# An antibody Fv against a streptococcal relaxase, swap by swap

The starting design was an antibody Fv set against a helical surface of a truncated MobA family endonuclease relaxase from Streptococcus, possibly a single domain of it.

Target: MIELSNTNKQYQEIKDELVLEIAEIDMKLEETQEKIATLNKMVEVLINLKSEDHETRKLAKYDFAQMNMTESITLDRLNTDILKLQQELGNEINEYEEIARRQDSFVKIINTNKFTVLKFHENALLE

Starting design: VH: QVQLQESGPGLVKPSETLSLTCTVSGYIMFDGTSWNWIRQPFGKGLEWMGYIYGSGDTNFNPSLKNRVTISRDTSKNQFSLKLSSVTAADTAVYYCARLSPSGSFRYWGQGTTVTVSS VL: DIQMTQSPSSLSASVGDRVTITCRASQDIFNSLNWYQQKPGKAPKLLIYYASNLASGVPSRFSGSGSGTDYTFTISSLQPEDIATYFCQQSESLPITFGGGTKLEIK

This is the structural model for those sequences.
């Protein structure tokens, strides 16, 4: 009883830390992907402003205004920013997967400890 | 912004296979991400059906007795559900959702109603 | 399988009231407990994750607490727009399971 409670407390503390760590990188991943999506939309708008189709140009002018785009926003600038964000995303994905591997390794260790403690109960799990 | 959308037939005959697709936009399906199907029969609670990781690894609710298959097509950023041998009990609203690292479903599709009827 | 027992199954309260909903897990779920709001014809919306954390964009009148097997969801001052069904959900162990729901109505 006391040993099981202490093991549960240790499990809880480490779980909290790992969950917060991977959740933080997941939030960064979402933010980075949203930034990339926004910039890709801006690229589409700049291309469509020069479309031969009148309705395409009209929608692009509307989108340009709605996104508060200005003349300072150029294809060269957008492409540079997209490349930086794509590299940042790749780094964030690598970090996410590294933390996830550590989390998986920890769960295996704790399950072994839980199994050891549980085998002193009347209904302890076998294995 | 992250968006999920279910698509597929709303009517399925008994004994046939229910098939749905979820299209994901605003988030890349990489190996460590978890993509889920959840259903809600009318007047009842939510039932988790299973998930597929971006890597392709799957886990299914044992209550569905191996009737569930989940697959993904990362080139289209989509994942799909097949539920075989359907009966009237499978009539429900079907949702796709992403399971976050905290174990919560932050992003859901709008839901699609599937009716199993002769 | 971890069973989630949610109570009450329905609740009627007045605007401004404090509302409390509970979920009990059949075994320790180590704070892997989330709360959702669902309005008719809509998908569930995440309100509280990992027992006590407020999801982004969710009003501060919503809160969660608890640990182990016993978890509580609170609306500090009920608003008319809070009419909905509320669910808890655990993700400590597969299969992922949900509580039966609490239908909240205004008197």

Numbering runs sequentially along each chain, and binder residues are marked VH or VL. The VL loops covered the target from N8 to V19. VH CDR-H1 lay against target L29, Q33, I93, Y96 and E97, while CDR-H3 reached I22 and Y96 and formed salt bridges with D26 and E30.

All structures and binding effects here came from computation, not experiment. Each design was built on and compared with the best so far, called the template.

## 1. VH R106K and VL N31G

VH R106 formed a salt bridge with target E30, and VL N31 rested on target Q12. Swapped into the template, the pair left predicted binding about the same and was not kept. Lysine preserved the bridge, probably because it carried the same charge. Glycine only grazed Q12, with little apparent cost.

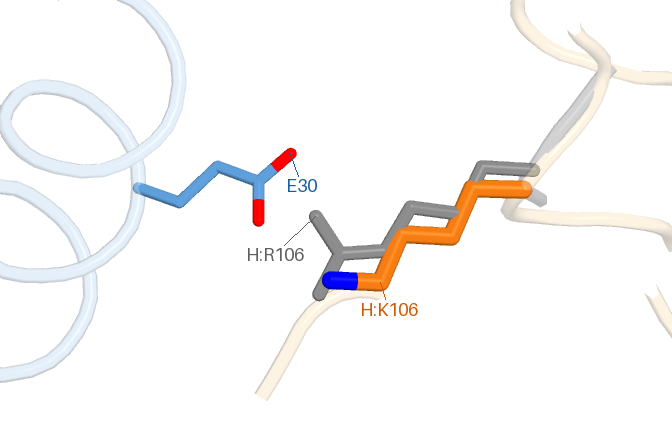
VH R106K beside target E30, with the old side chain gray, the new one orange and target residues blue. In every panel, a dashed line is a polar contact in that particular model; some don't hold up in repeat predictions, and the text doesn't count them.

## 2. VH G26N and VL E92Y

VH G26 brushed target Q33. VL E92 packed against and hydrogen-bonded to target Y11, and formed a salt bridge with K15. The variant was dropped, with weaker predicted binding. Asparagine reached target A37, but tyrosine gave up the glutamate's interactions, and VL F30 left target N8 and Y11. Losing the charge partner for K15 was the likelier cause.

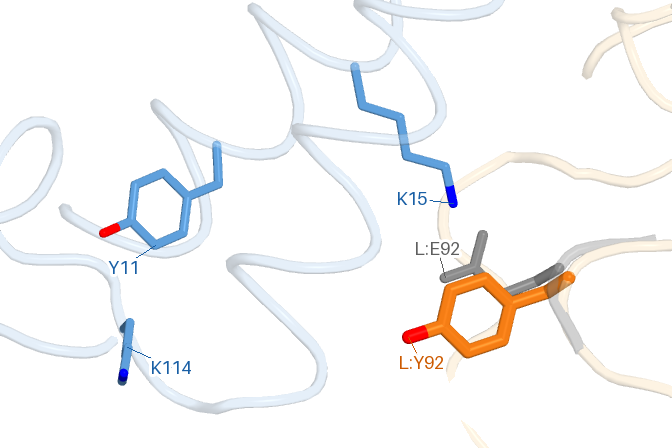
VL E92Y with target Y11, K15 and K114.

## 3. VH G32I and VH P101T

VH G32 lay lightly against target Y96 and E97, and VH P101 packed against I22, D26 and Y96. The model said these swaps weakened the interface, so the template stayed. Isoleucine pressed on Y96 and E97, while VH F30 lost E97, perhaps through crowding. Threonine hydrogen-bonded to Y96 but left D26. Either swap could have been responsible.

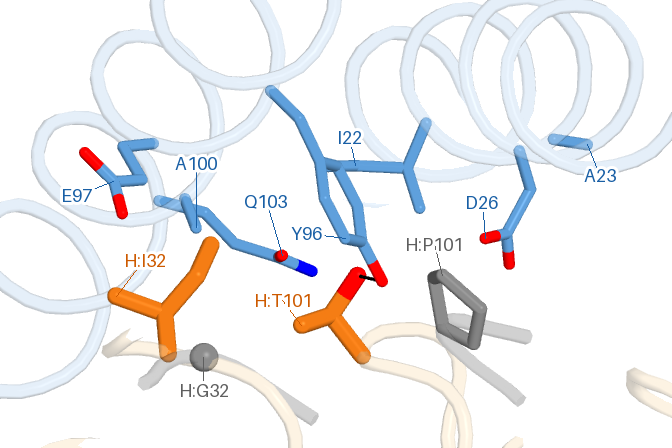
VH P101T and G32I among target I22, D26, Y96 and E97.

## 4. VH G26A, VH P101L and VL N53Y

VH G26 skimmed target Q33, VH P101 sat against I22, D26 and Y96, and VL N53 had no stable contact. Together the swaps boosted predicted binding, and all three entered the template.

Leucine packed against target I22, Y96 and A100, with a backbone hydrogen bond to Q103. Tyrosine covered target V19 and L20, while alanine made only glancing contacts. Burying more nonpolar surface plausibly outweighed a lost hydrogen bond from VH Y27 to target D26, though no swap was tested alone.

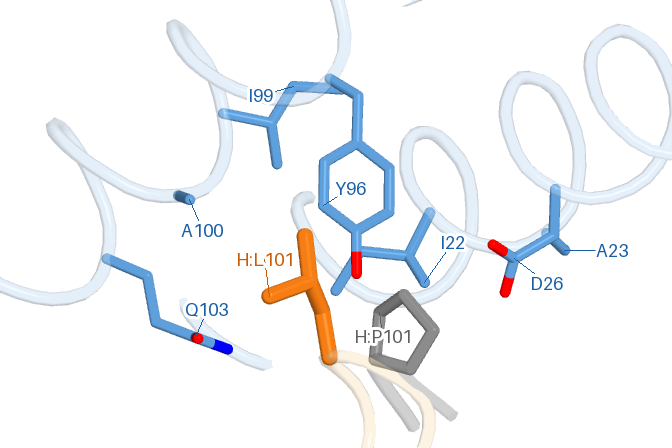
VH P101L among target I22, Y96, A100 and Q103.

## 5. VH F30Y and VH L101I

VH F30 packed against target L29, I93 and Y96, and VH L101 against I22, Y96 and A100. Expected to bind worse, this variant was discarded. The Fv shifted, tyrosine lost L29, and isoleucine kept the packing but lost the backbone bond to target Q103. An added hydroxyl or a branch nearer the backbone may have spoiled a close fit.

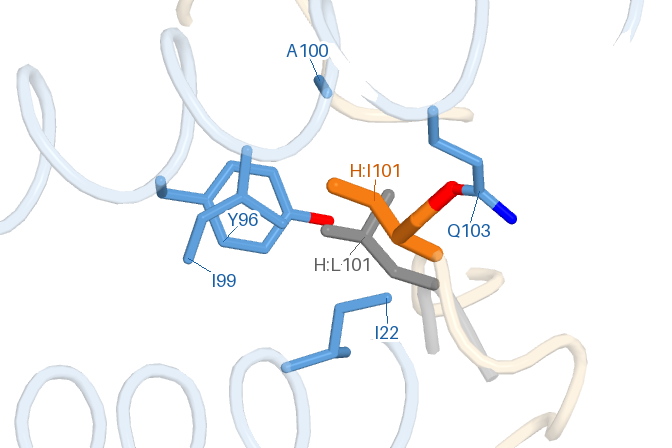
VH L101I with target I22, Y96, A100 and Q103.

## 6. VL F30Q and VL N31L

VL F30 lay across target N8, Y11, Q12 and K15, its backbone bonding to the last two. VL N31 grazed target Q12 and D16. The modelled interface weakened, and neither swap was kept. Both new side chains made only faint contact, and VL E92 lost target Y11. Polar glutamine probably replaced the ring's nonpolar surface poorly, although leucine may have contributed.

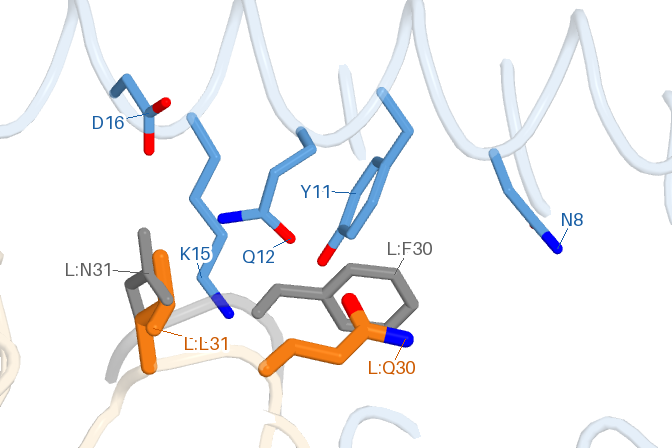
VL F30Q and N31L near target N8, Y11, Q12, K15 and D16.

## 7. VH Y27G, VH G32H and VL S32W

VH Y27 packed against target Q33, the VH G32 backbone bonded to Y96, and VL S32 hydrogen-bonded to K15. These swaps severely impaired predicted binding and were rejected.

Histidine bonded to target E97 and D104, and tryptophan covered K15 and V19. Glycine, however, scarcely reached Q33, and VH also lost its backbone bond to Q33, its packing on L29 and its salt bridge to D26. The new contacts may have come at the price of unseating CDR-H1.

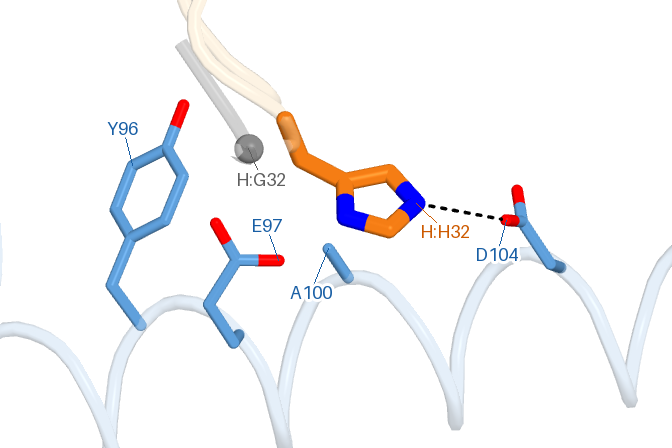
VH G32H with target Y96, E97, A100 and D104.

## 8. VH T33S and VH R106K

VH T33 leaned on target Y96, and VH R106 paired with E30. The prediction was no real gain or loss, so the template stood. Lysine again held the salt bridge. Serine, lacking threonine's methyl group, let go of Y96, which suggested that this contact mattered little.

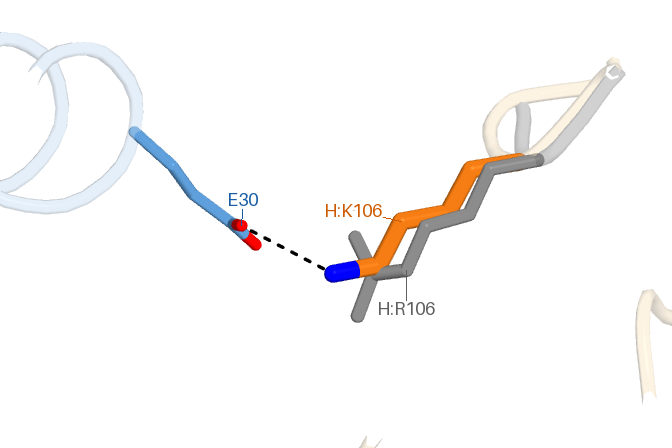
VH R106K next to target E30.

## 9. VH I28L and VH R98K

VH I28 packed against target Q33 and bonded to it through the backbone, while VH R98 formed a salt bridge with D26. The model said the pair strengthened the interface, and both were carried forward.

Leucine kept only the backbone bond, and lysine left D26 to graze target Y96. The VH G32 backbone gained a bond to target E97, and acidic VH D31 no longer sat close to that like charge. Reduced repulsion may have helped, but the contacts did not clearly explain the gain.

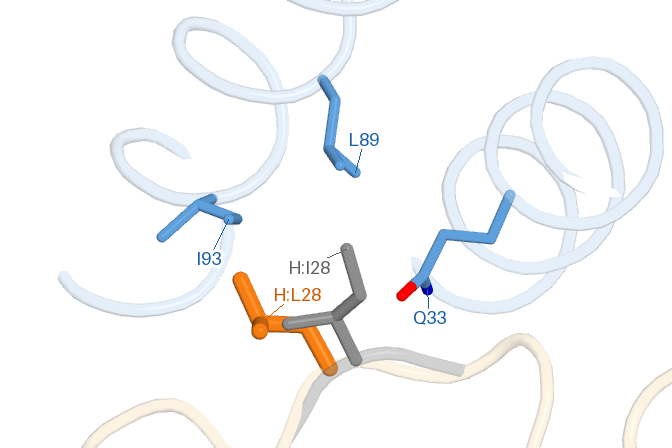
VH I28L near target Q33, L89 and I93.

## 10. VH S102F, VH R106H and VL Y50A

VH S102 touched target I22, and VH R106 bridged to E30. VL Y50 hydrogen-bonded to target Q12 and D16 and packed along K15, D16 and V19. In the template, these swaps reduced predicted binding, and none was retained. Phenylalanine reached V19 and I22, histidine made no lasting contact, and alanine held only V19. Removing the well-connected tyrosine seemed the likeliest cost.

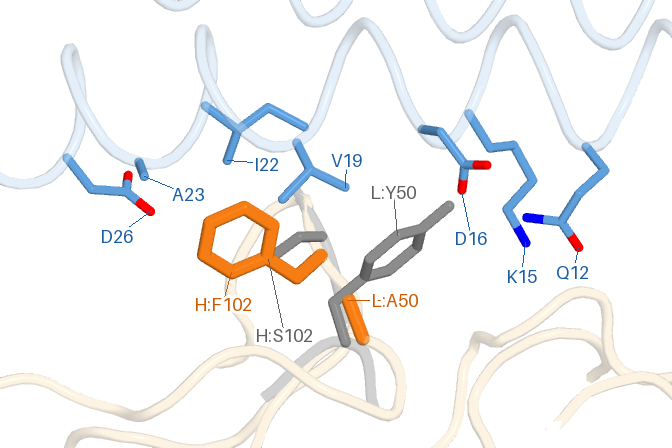
VL Y50A and VH S102F with target Q12, K15, D16, V19 and I22.

## 11. VL I29F and VL N31L

VL I29 barely reached target K15, and VL N31 brushed Q12 and D16. The variant was dropped, predicted to bind far worse. The Fv moved, with leucine now against target K15 and V107, and VL F30 leaving N8 and reaching I110. The new phenylalanine found no stable target contact, so its bulk may instead have distorted the loop. Leucine, also present in design 6, remained a suspect too.

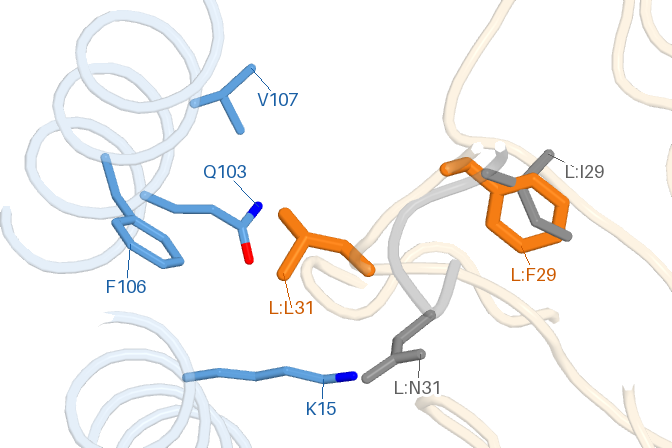
VL N31L and I29F with target K15, Q103, F106 and V107, the old binder overlaid on the new pose.

## 12. VH G32A and VH R106I

The VH G32 backbone bonded to target Y96 and E97, and VH R106 paired with E30. The modelled interface grew stronger, and both swaps joined the template.

Alanine packed against Y96 and kept the bond to E97, while VH K98 gained a hydrogen bond to Y96. Isoleucine only brushed target D26, so the E30 salt bridge appeared dispensable. A methyl group may have fitted where the larger residues of designs 3 and 7 did not. The gain came even though VH D31 was again close to E97.

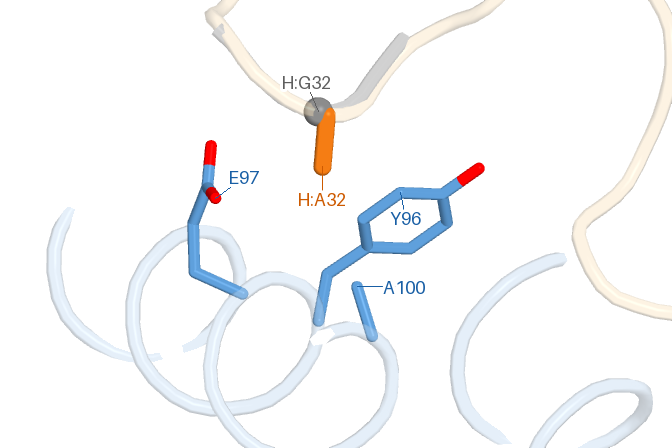
VH G32A beside target Y96, E97 and A100.

## 13. VH Y27F, VH F30Y and VL Y49H

VH Y27 rested on target Q33, VH F30 on L29, I93, Y96 and E97, and the framework residue VL Y49 on V19 and A23. The swaps sharply impaired predicted binding and were set aside. Phenylalanine still held Q33, but tyrosine lost E97, and histidine lost steady contact altogether. Added polarity at two largely nonpolar patches was a plausible cause.

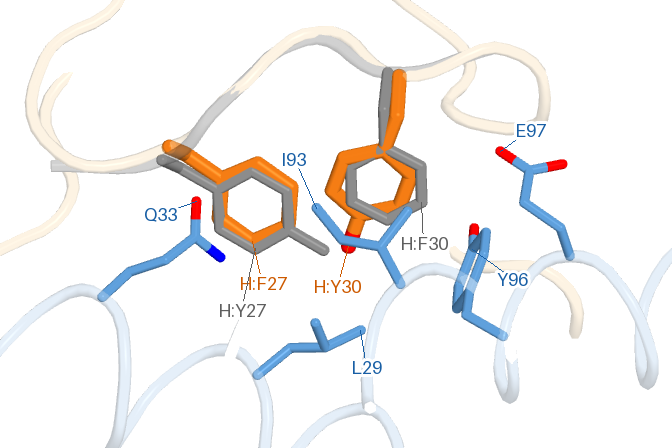
VH F30Y and Y27F with target L29, Q33, I93, Y96 and E97.

## 14. VH F30M and VH L101V

VH F30 spanned target L29, I93, Y96 and E97. VH L101 packed against target I22, Y96, I99 and A100, its backbone bonding to Q103. This variant was discarded, with much weaker computed binding. Methionine retained only I93 and Y96, and valine only I22 and Y96. Both were hydrophobic, so shape and reach probably mattered as well.

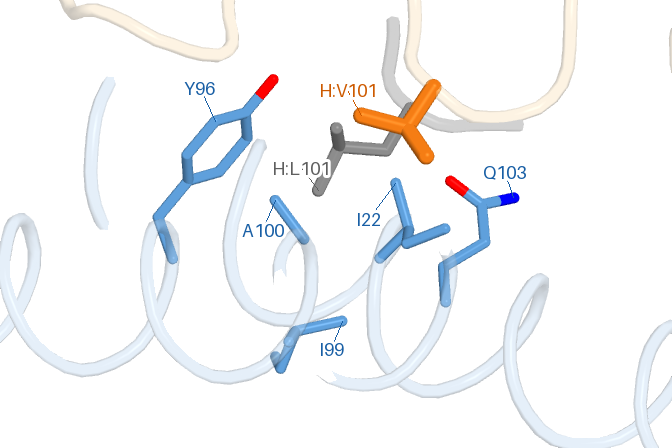
VH L101V among target I22, Y96, I99, A100 and Q103.

## 15. VH D31E and VL F30V

VH D31 bonded through its backbone to target E97, close to that residue's like charge. VL F30 covered target N8, Y11, Q12 and K15. The model said the interface held about steady, and the template was unchanged. Glutamate kept the backbone bond without the close charge contact. Valine lost N8 but still packed against the rest, suggesting that a smaller nonpolar residue could serve where glutamine had not.

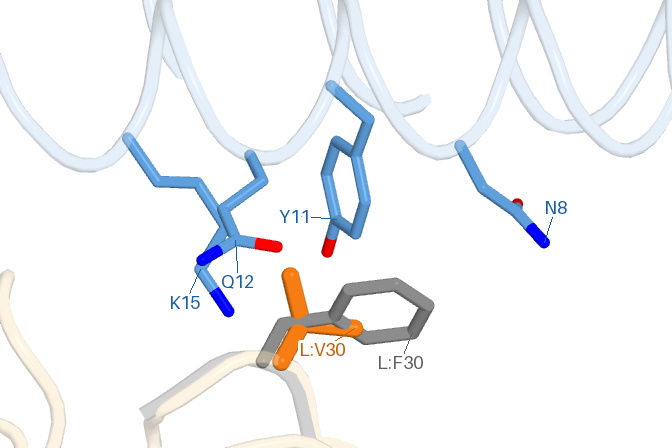
VL F30V with target N8, Y11, Q12 and K15.

## 16. VH F30N and VH L101K

VH F30 and VH L101 flanked target Y96, the first also reaching L29, I93 and E97, the second I22, I99 and A100. Swapping both greatly reduced predicted binding, and neither was kept. The Fv shifted, and asparagine merely grazed E97. Lysine kept I22 and formed a salt bridge with target D104, which apparently could not repay the lost nonpolar packing.

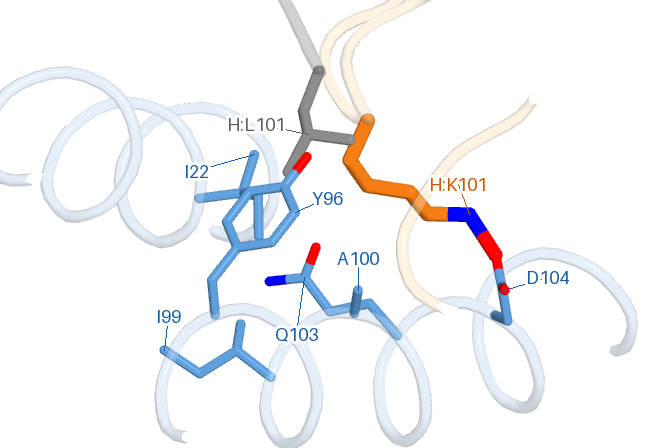
VH L101K with target I22, Y96, I99, A100, Q103 and D104.

## What the predictions favored

The best overall was design 12, carrying VH G26A, I28L, G32A, R98K, P101L and R106I, plus VL N53Y. Its interface was confidently modelled, and its predicted binding was far better than the start's.

Final design: VH: QVQLQESGPGLVKPSETLSLTCTVSAYLMFDATSWNWIRQPFGKGLEWMGYIYGSGDTNFNPSLKNRVTISRDTSKNQFSLKLSSVTAADTAVYYCAKLSLSGSFIYWGQGTTVTVSS VL: DIQMTQSPSSLSASVGDRVTITCRASQDIFNSLNWYQQKPGKAPKLLIYYASYLASGVPSRFSGSGSGTDYTFTISSLQPEDIATYFCQQSESLPITFGGGTKLEIK

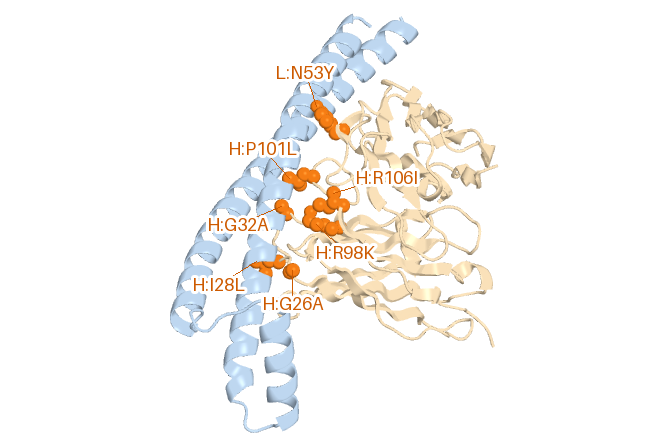
The final complex, with the target pale blue, the binder pale orange and side chains that differ from the start as orange spheres.

Because swaps came in groups, each preference was an inference. Around target Y96, the predictions favored well-fitted nonpolar side chains: phenylalanine at VH 30, leucine at VH 101 and a small alanine at VH 32. Along target V19, L20 and A23, they favored tyrosines at VL 49, 50 and 53, with VL Y50 also bonding to Q12 and D16. Near target Y11 and K15, they favored glutamate at VL 92 and a nonpolar residue at VL 30. Salt bridges to target D26 and E30 appeared optional.

The predictions argued against bulk at VH 32 or VL 29, leucine at VL 31, and stripping the rings from VH Y27 or VL Y50. Most consistently, they argued against replacing VH F30 or VH L101, even with close chemical relatives.